Side-chain replacements in a nanobody against a bacterial pleckstrin homology domain

The target was a bacterial pleckstrin homology domain-containing protein from Bacillota.

Target sequence: MTNLSWIFYKEIPVPHDVQELLINGEVAERAFRTVRDVAIFTNKRLIVKDVQGLTGSKVEIYSLPYSSVHMWSTENAGMLDFTSEVELWTRAGNIKIQLKRDINIRTFERLLAEYIL

Starting nanobody, numbered sequentially along the chain: QVQLVESGGGLVQAGGSLRLSCAASGFTGSIEIMRWYRQAPGKEREWVAAIYVASGSIYYADSVKGRFTISRDNAKNTVYLQMNSLKPEDTAVYYCNVLEKITEIKFTLYWGQGTQVTVSA

Folding the sequences together gives this model.
Amino acid sequence: MTNLSWIFYKEIPVPHDVQELLINGEVAERAFRTVRDVAIFTNKRLIVKDVQGLTGSKVEIYSLPYSSVHMWSTENAGMLDFTSEVELWTRAGNIKIQLKRDINIRTFERLLAEYIL
Amino acid sequence: QVQLVESGGGLVQAGGSLRLSCAASGFTGSIEIMRWYRQAPGKEREWVAAIYVASGSIYYADSVKGRFTISRDNAKNTVYLQMNSLKPEDTAVYYCNVLEKITEIKFTLYWGQGTQVTVSA
Repeated sequence: MTNLSWIFYKEIPVPHDVQELLINGEVAERAFRTVRDVAIFTNKRLIVKDVQGLTGSKVEIYSLPYSSVHMWSTENAGMLDFTSEVELWTRAGNIKIQLKRDINIRTFERLLAEYIL
Repeated sequence: QVQLVESGGGLVQAGGSLRLSCAASGFTGSIEIMRWYRQAPGKEREWVAAIYVASGSIYYADSVKGRFTISRDNAKNTVYLQMNSLKPEDTAVYYCNVLEKITEIKFTLYWGQGTQVTVSA
């Protein structure tokens, strides 16, 4: 079982170079800045990109098909840390997404529901 | 230790043909998609063709449909691009691109160094 933890800082415009990650019939719709690069919601999956190597000749990505998510939970921001949390239970294990203060948890949860359901 | 070795580029007259090859080796996971991209001088890199290994599905950009054929060697991790009826507009550096599956949710995308194709009028 894999346990992953990601941090999303803010929503950004979809970067142009994302097109190189996509398959035919796939459209990148929303993007969020992460610690290492970017997370992208497409019409098929959530992609989390981690650029490796000096020249960009190797790109590591996590690809989470929406159909692999069995259940998720949300936790609103506390006054002390100003972060909200989403936990996804997936066939690959649990994934935690921390949402920094610029991301509204209710809007984000609605986004998840639209893609997963 | 992953290697993508591209070959087959060169100079050809319009109406001619070239066959590009990309030999992929050193993968520890499974190859999911093999693709060709190209980049003409002063332009962004654009997708040309893709082959999906598991399904066998094949796709082409509109600009090359009917002229280019992508294929792979089932016994080797080698992808080919047969380019027929070449036009000066096809002049570009052609890149091999391979998607490797590492785990159920972790993948790695690799780019080759490219091979030059020049189509003279």

Every structure and effect reported here came from computational prediction of the interface, and none was measured.

1. With tyrosine in place of Phe107, arginine in place of Thr108 and leucine in place of Tyr110, all in the nanobody's CDR3, the variant ranked far lower than the starting parent sequence. Phe107 had paired its backbone with target Ile61 and lain against Ile61 and Ser63, while the other two touched target Lys58. The variant could not be placed reliably, and no single replacement could be blamed.

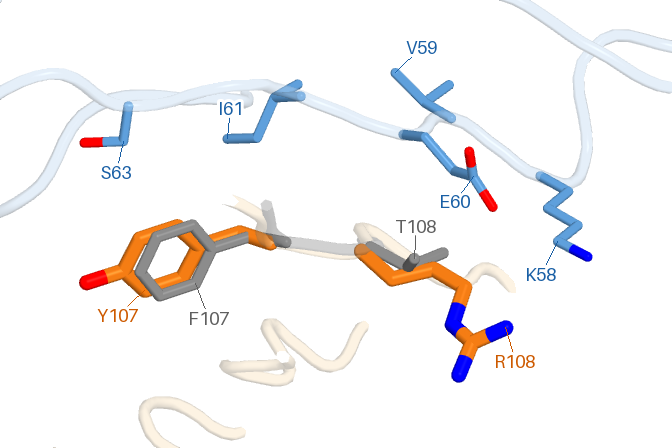
Tyrosine in place of Phe107 and arginine in place of Thr108 near target Lys58, Ile61 and Ser63, with old side chains gray, new ones orange and target residues blue. Throughout, dashed lines are the polar contacts of just the one model drawn; the text counts only contacts that most of the models share.

2. Histidine in place of Phe107, leucine in place of Thr108 and valine in place of Leu109 gave a large predicted loss. This stretch had formed backbone hydrogen bonds with the target strand at Val59 and Ile61. No dependable model of the new complex emerged.

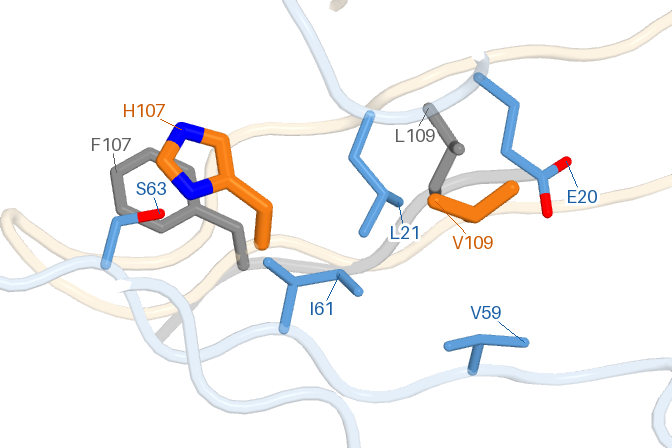
Valine in place of Leu109 and histidine in place of Phe107, near target Val59 and Ile61.

3. Phenylalanine in place of Leu109 was predicted to bind far better. The backbone bond to target Val59 remained, and the ring reached target Leu21 and Ile61, probably covering nonpolar surface that leucine had left open. Elsewhere, framework Glu44 gained a hydrogen bond to target His16. This variant became the parent sequence.

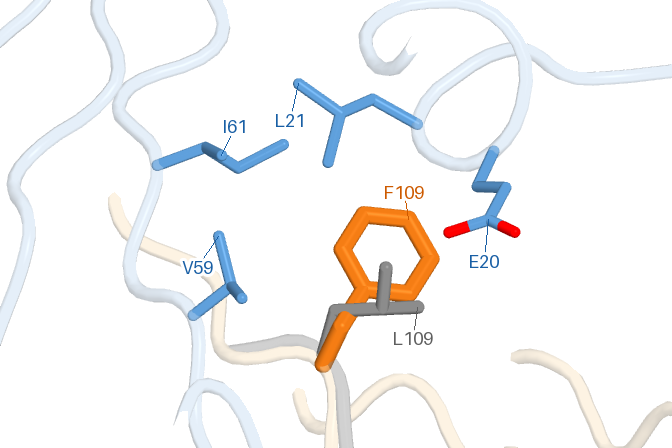
Phenylalanine in place of Leu109, near target Leu21, Val59 and Ile61.

4. Serine in place of Ala54, proline in place of Lys101 and leucine in place of Phe109 ranked far lower. The binding arrangement became uncertain. Neither Ala54 in CDR2 nor Lys101 in CDR3 had made steady target contact, so removing the ring was a likely cause, although proline may also have distorted the loop.

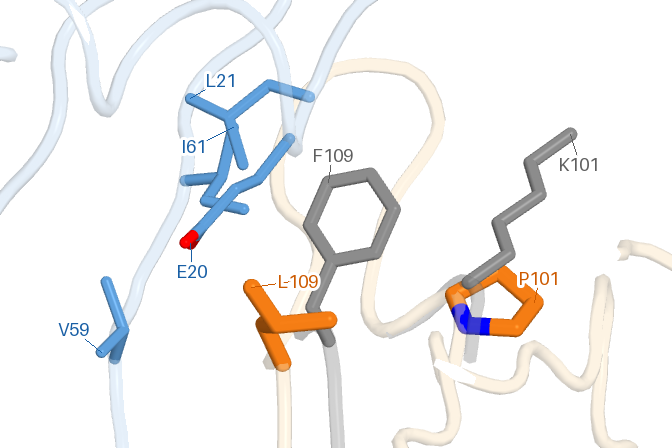
Leucine in place of Phe109 and proline in place of Lys101, with target Leu21 and Ile61.

5. Valine in place of Phe109 brought a large predicted loss. No reliable complex was obtained, but such a short side chain was presumably unable to reach target Leu21 and Ile61 as the ring had.

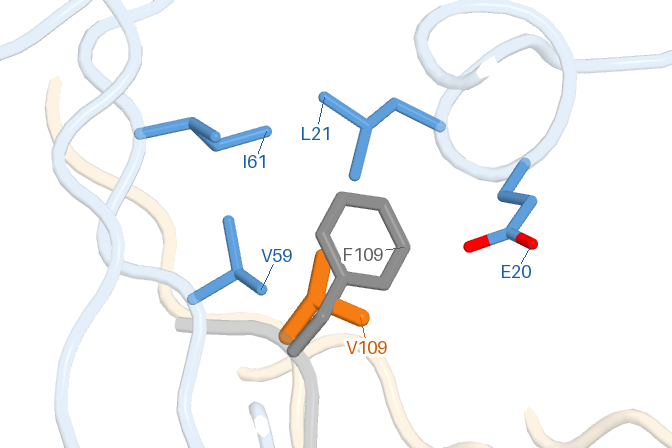
Valine in place of Phe109, near target Leu21 and Ile61.

6. With tryptophan in place of Thr108, the nanobody was predicted to bind much worse. Threonine had rested against target Lys58 and Glu60; tryptophan kept these contacts and extended to Gln52 and Val59. The contacts therefore did not explain the loss.

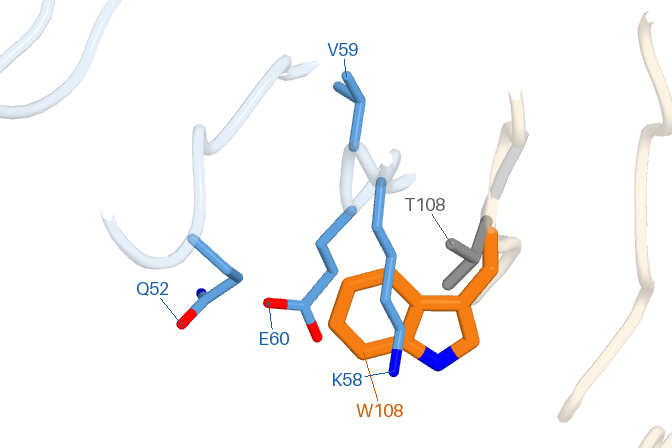
Tryptophan in place of Thr108, near target Gln52, Lys58, Val59 and Glu60.

7. A variant with glutamine in place of Tyr59, asparagine in place of Ile105 and tyrosine in place of Lys106 ranked far lower. Tyr59 in CDR2 had touched target Asn24. In CDR3, Ile105 had nestled against target Tyr62 and Ala92, and Lys106 had formed a salt bridge with target Glu60. Giving up nonpolar surface and a charge pair could both have mattered, though the variant's position was unresolved.

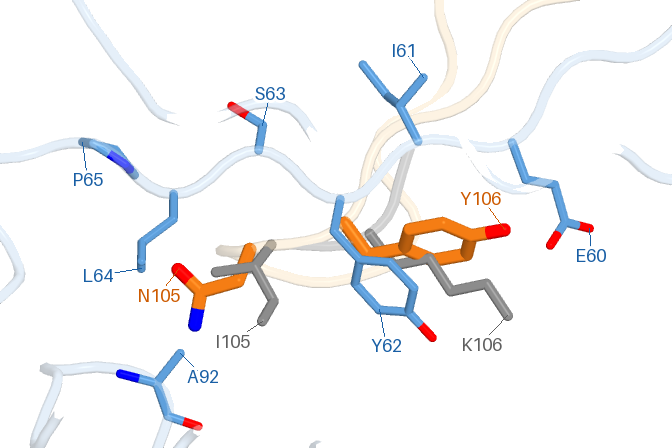
Asparagine in place of Ile105 and tyrosine in place of Lys106, overlaid on the parent's pose near target Glu60, Tyr62 and Ala92.

8. Leucine in place of Tyr52, with lysine in place of both Ile105 and Thr108, produced a large predicted loss. Leucine lacked the hydroxyl of Tyr52, a CDR2 residue that had hydrogen-bonded to target Asn24. The lysines put charge at a nonpolar contact and beside target Lys58, respectively. Without a trustworthy model, these remained only possible causes.

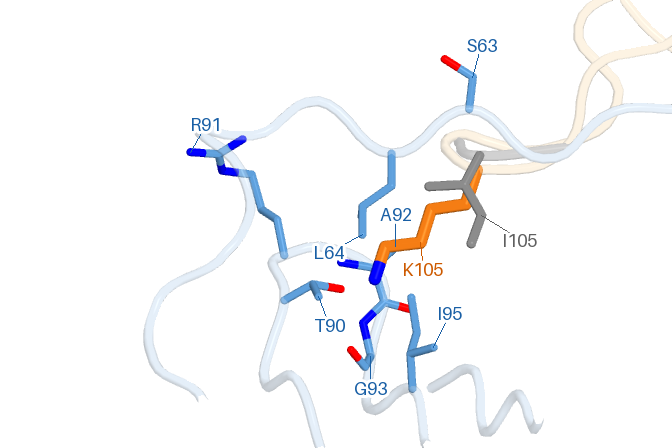
Lysine in place of Ile105, overlaid on the parent's pose near target Leu64, Arg91 and Ala92.

9. Lysine in place of Glu32 in CDR1 ranked higher and was carried into the parent sequence. Neither residue touched the target steadily, so the effect of reversing the charge was probably indirect. Elsewhere, nanobody Tyr37 settled against target Glu20, and Tyr52 against target Asn24.

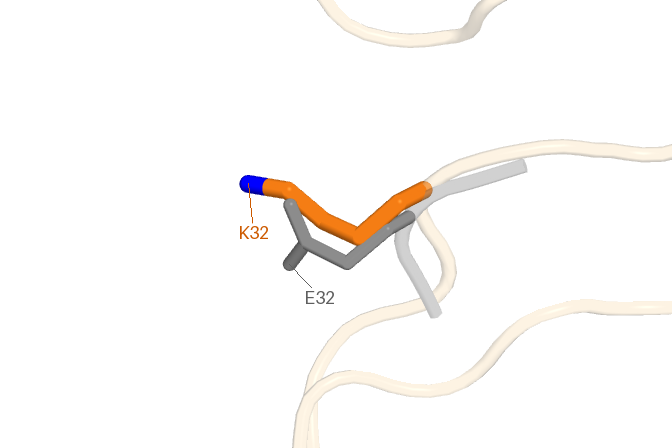
Lysine in place of Glu32, with no target residue near enough to draw.

10. Phenylalanine in place of Tyr59, alanine in place of Phe107 and tyrosine in place of Phe109 gave a variant predicted to bind far worse. Phe59 still met target Asn24, and Tyr109 added a hydrogen bond to the backbone of target Leu21. Ala107 kept its backbone pairing but lost the packing against target Ile61 and Ser63, a plausible cause that was not isolated. Framework Tyr37 and Trp47 also lost contacts.

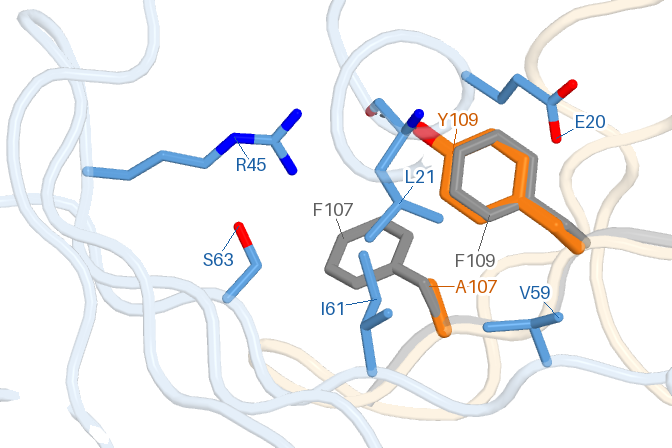
Tyrosine in place of Phe109 and alanine in place of Phe107, near target Leu21, Ile61 and Ser63.

11. Combining glutamate in place of Tyr52, phenylalanine in place of Tyr59 and alanine in place of Phe109 led to a large predicted loss. The complex could not be modelled with confidence. Removing the ring at 52 from target Ile23 and Asn24, or that at 109 from target Leu21, might each have sufficed.

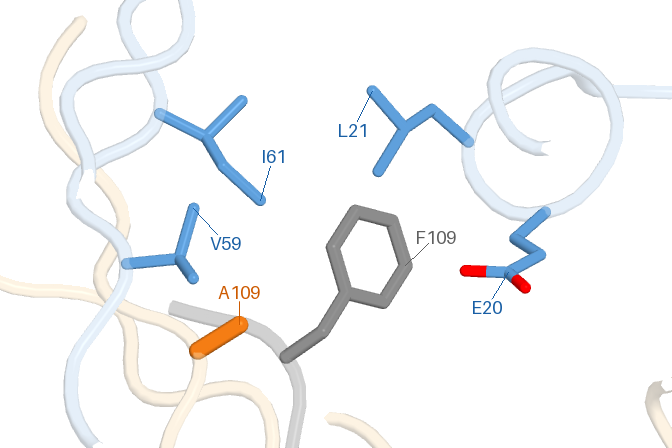
Alanine in place of Phe109, near target Leu21 and Ile61.

12. Serine in place of Ile33 in CDR1 ranked much lower. Isoleucine had only grazed target Ile23, and serine made no steady contact. However, nanobody Tyr52 lost packing and a hydrogen bond to target Asn24, suggesting that Ile33 had helped hold the tyrosine in position.

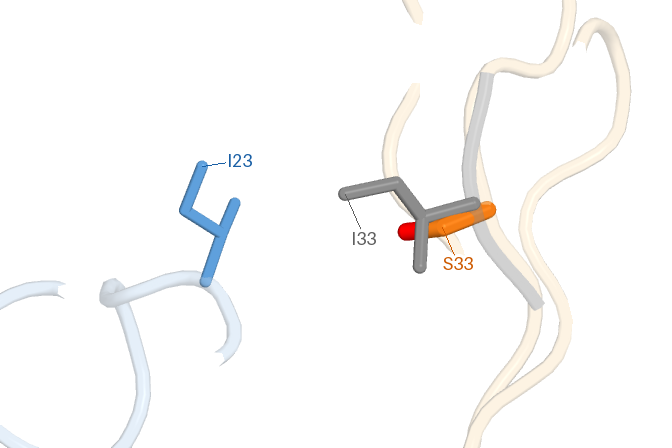
Serine in place of Ile33, near target Ile23.

13. Threonine in place of Tyr52 was predicted to bind far worse. Tyrosine had lain against target Ile23 and Asn24, hydrogen-bonding to the latter's backbone and side chain. Threonine kept none of this, probably because its hydroxyl sat on too short a side chain.

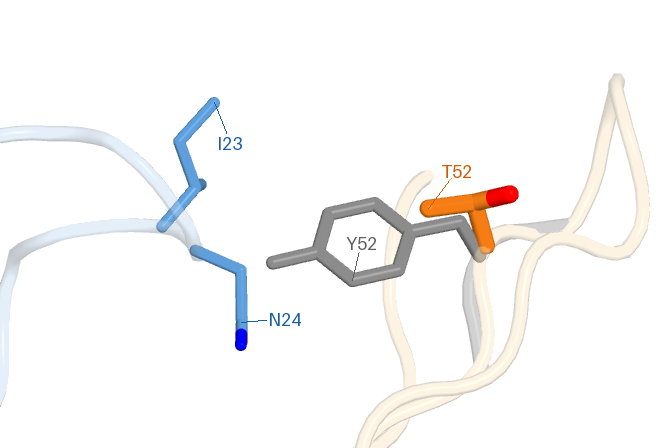
Threonine in place of Tyr52, near target Ile23 and Asn24.

14. Leucine in place of Phe107, isoleucine in place of Thr108 and tryptophan in place of Phe109 yielded a predicted gain, and all three entered the parent sequence. Leu107 and Ile108 preserved their predecessors' contacts. Trp109 stayed against target Leu21 and added a hydrogen bond to its backbone, which an indole NH can donate and a phenyl ring cannot. That bond may have helped, but the replacements were not tested separately.

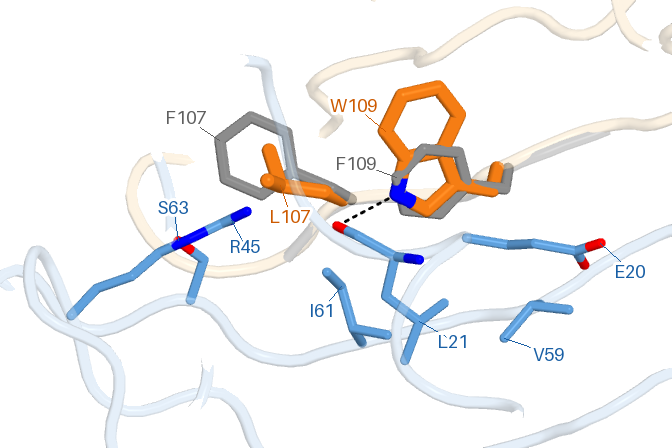
Tryptophan in place of Phe109 and leucine in place of Phe107, near target Leu21, Ile61 and Ser63.

15. With alanine in place of Tyr52, the variant ranked far lower. It found no well-defined position, consistent with a methyl group being unable to supply tyrosine's packing and hydrogen bonds at target Ile23 and Asn24.

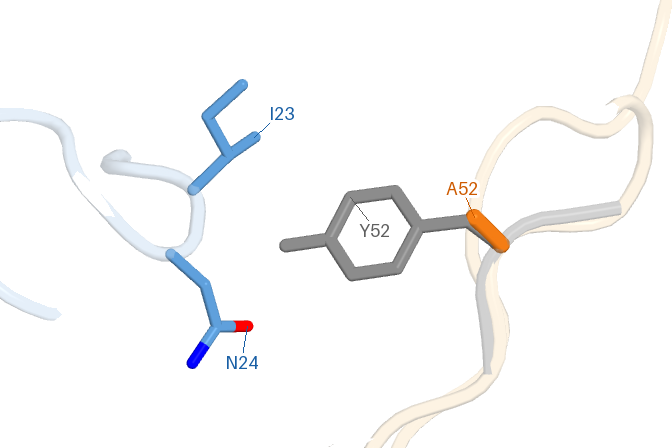
Alanine in place of Tyr52, overlaid on the parent's pose near target Ile23 and Asn24.

16. Valine in place of Ile105, proline in place of Lys106 and tryptophan in place of Tyr110 caused a large predicted loss. Ile105 had touched target Tyr62, Leu64 and Ala92, Lys106 had formed salt bridges with target Asp50 and Glu60, and Tyr110 had met target Lys58. Proline, uncharged and poorly suited to strands, was a reasonable suspect, but no reliable model resulted.

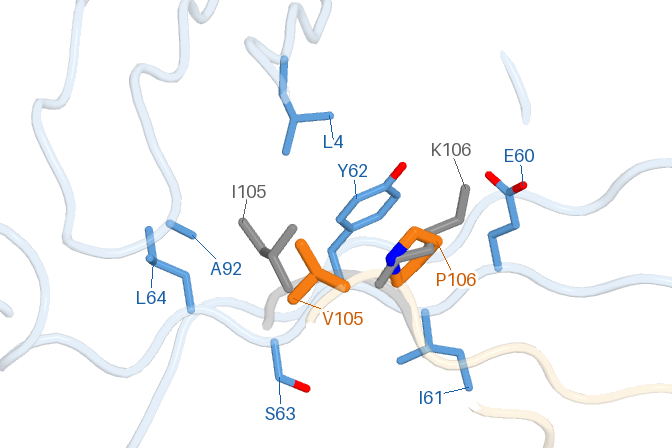
Proline in place of Lys106 and valine in place of Ile105, near target Glu60, Tyr62 and Leu64.

17. Threonine in place of Ile58 in CDR2 left the ranking essentially unchanged. Neither side chain engaged the target steadily, and the parent sequence kept isoleucine.

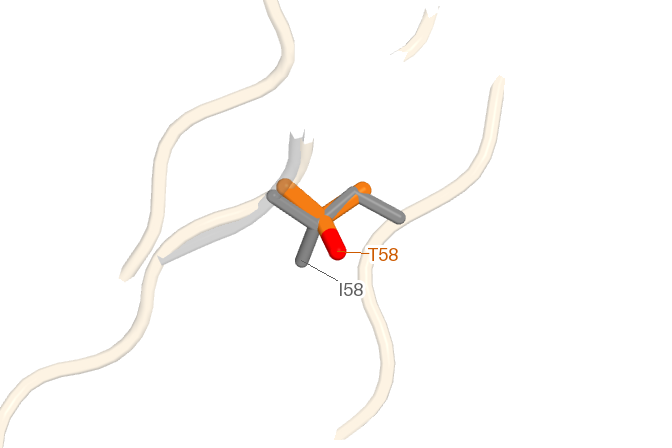
Threonine in place of Ile58, with no target residue near enough to draw.

18. Asparagine in place of Tyr52 was predicted to bind much worse. The variant's placement was uncertain, but the result suggested that hydrogen-bonding ability without the ring's reach was insufficient at target Ile23 and Asn24.

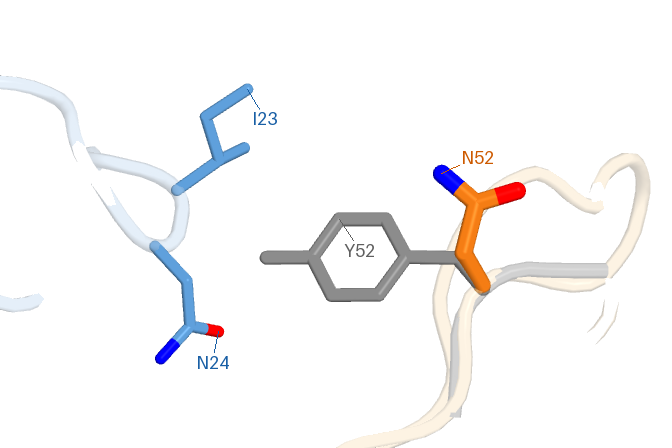
Asparagine in place of Tyr52, overlaid on the parent's pose near target Ile23 and Asn24.

19. Lysine in place of Leu107 ranked far lower. The backbone bond to target Ile61 survived, but packing against Ile61 and Ser63 disappeared, probably because a charged side chain suited this patch poorly. Nanobody Arg35 also lost its hydrogen bonds to the backbone of target Glu20 and Leu22.

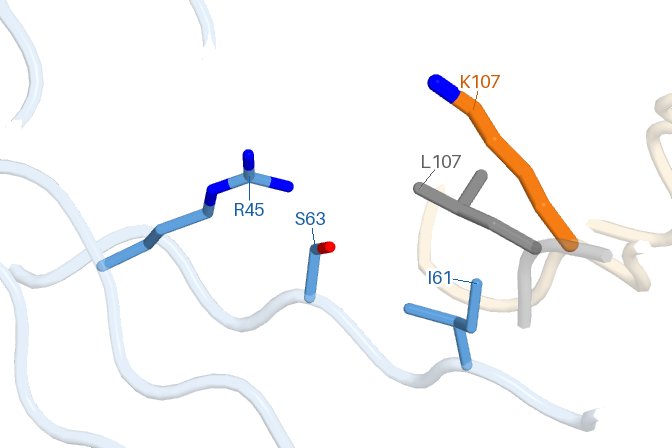
Lysine in place of Leu107, near target Arg45, Ile61 and Ser63.

The best design was variant 14, which carried Lys32, Leu107, Ile108 and Trp109. It ranked far higher than the starting nanobody, and its interface was predicted with confidence.

Final sequence: QVQLVESGGGLVQAGGSLRLSCAASGFTGSIKIMRWYRQAPGKEREWVAAIYVASGSIYYADSVKGRFTISRDNAKNTVYLQMNSLKPEDTAVYYCNVLEKITEIKLIWYWGQGTQVTVSA

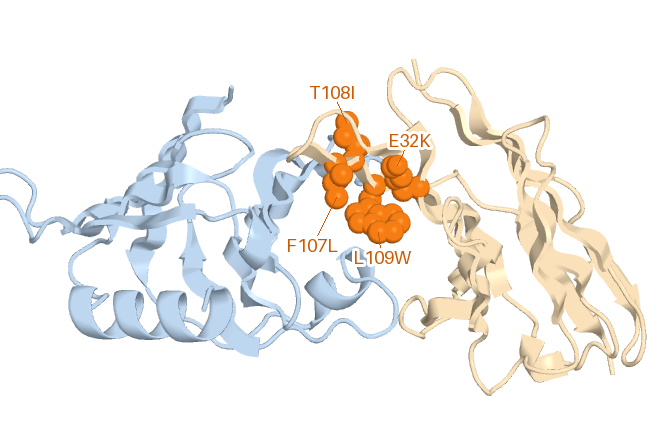
The final complex, with the target pale blue, the nanobody pale orange and side chains that differ from the start as orange spheres.

The predictions favored a binder whose residues 105, 107, 109 and 111 paired backbone to backbone with the target from Ser63 to Ser57. Position 109 called for a large aromatic side chain against target Leu21, and position 107 for leucine or phenylalanine against target Ile61 and Ser63. Threonine or isoleucine served at 108. Nonpolar Ile105 and positively charged Lys106, the latter facing target Asp50 and Glu60, also appeared useful, although they were changed only in combinations.

Around target Ile23 and Asn24, the predictions favored nanobody Tyr52, apparently supported by Ile33, while nanobody Arg35, Tyr37 and Arg45 engaged target Glu20. Lysine was preferred to glutamate at 32 despite making no steady contact. The predictions argued against leucine or valine at 109, lysine and probably alanine at 107, tryptophan at 108, serine at 33 and smaller substitutes for Tyr52.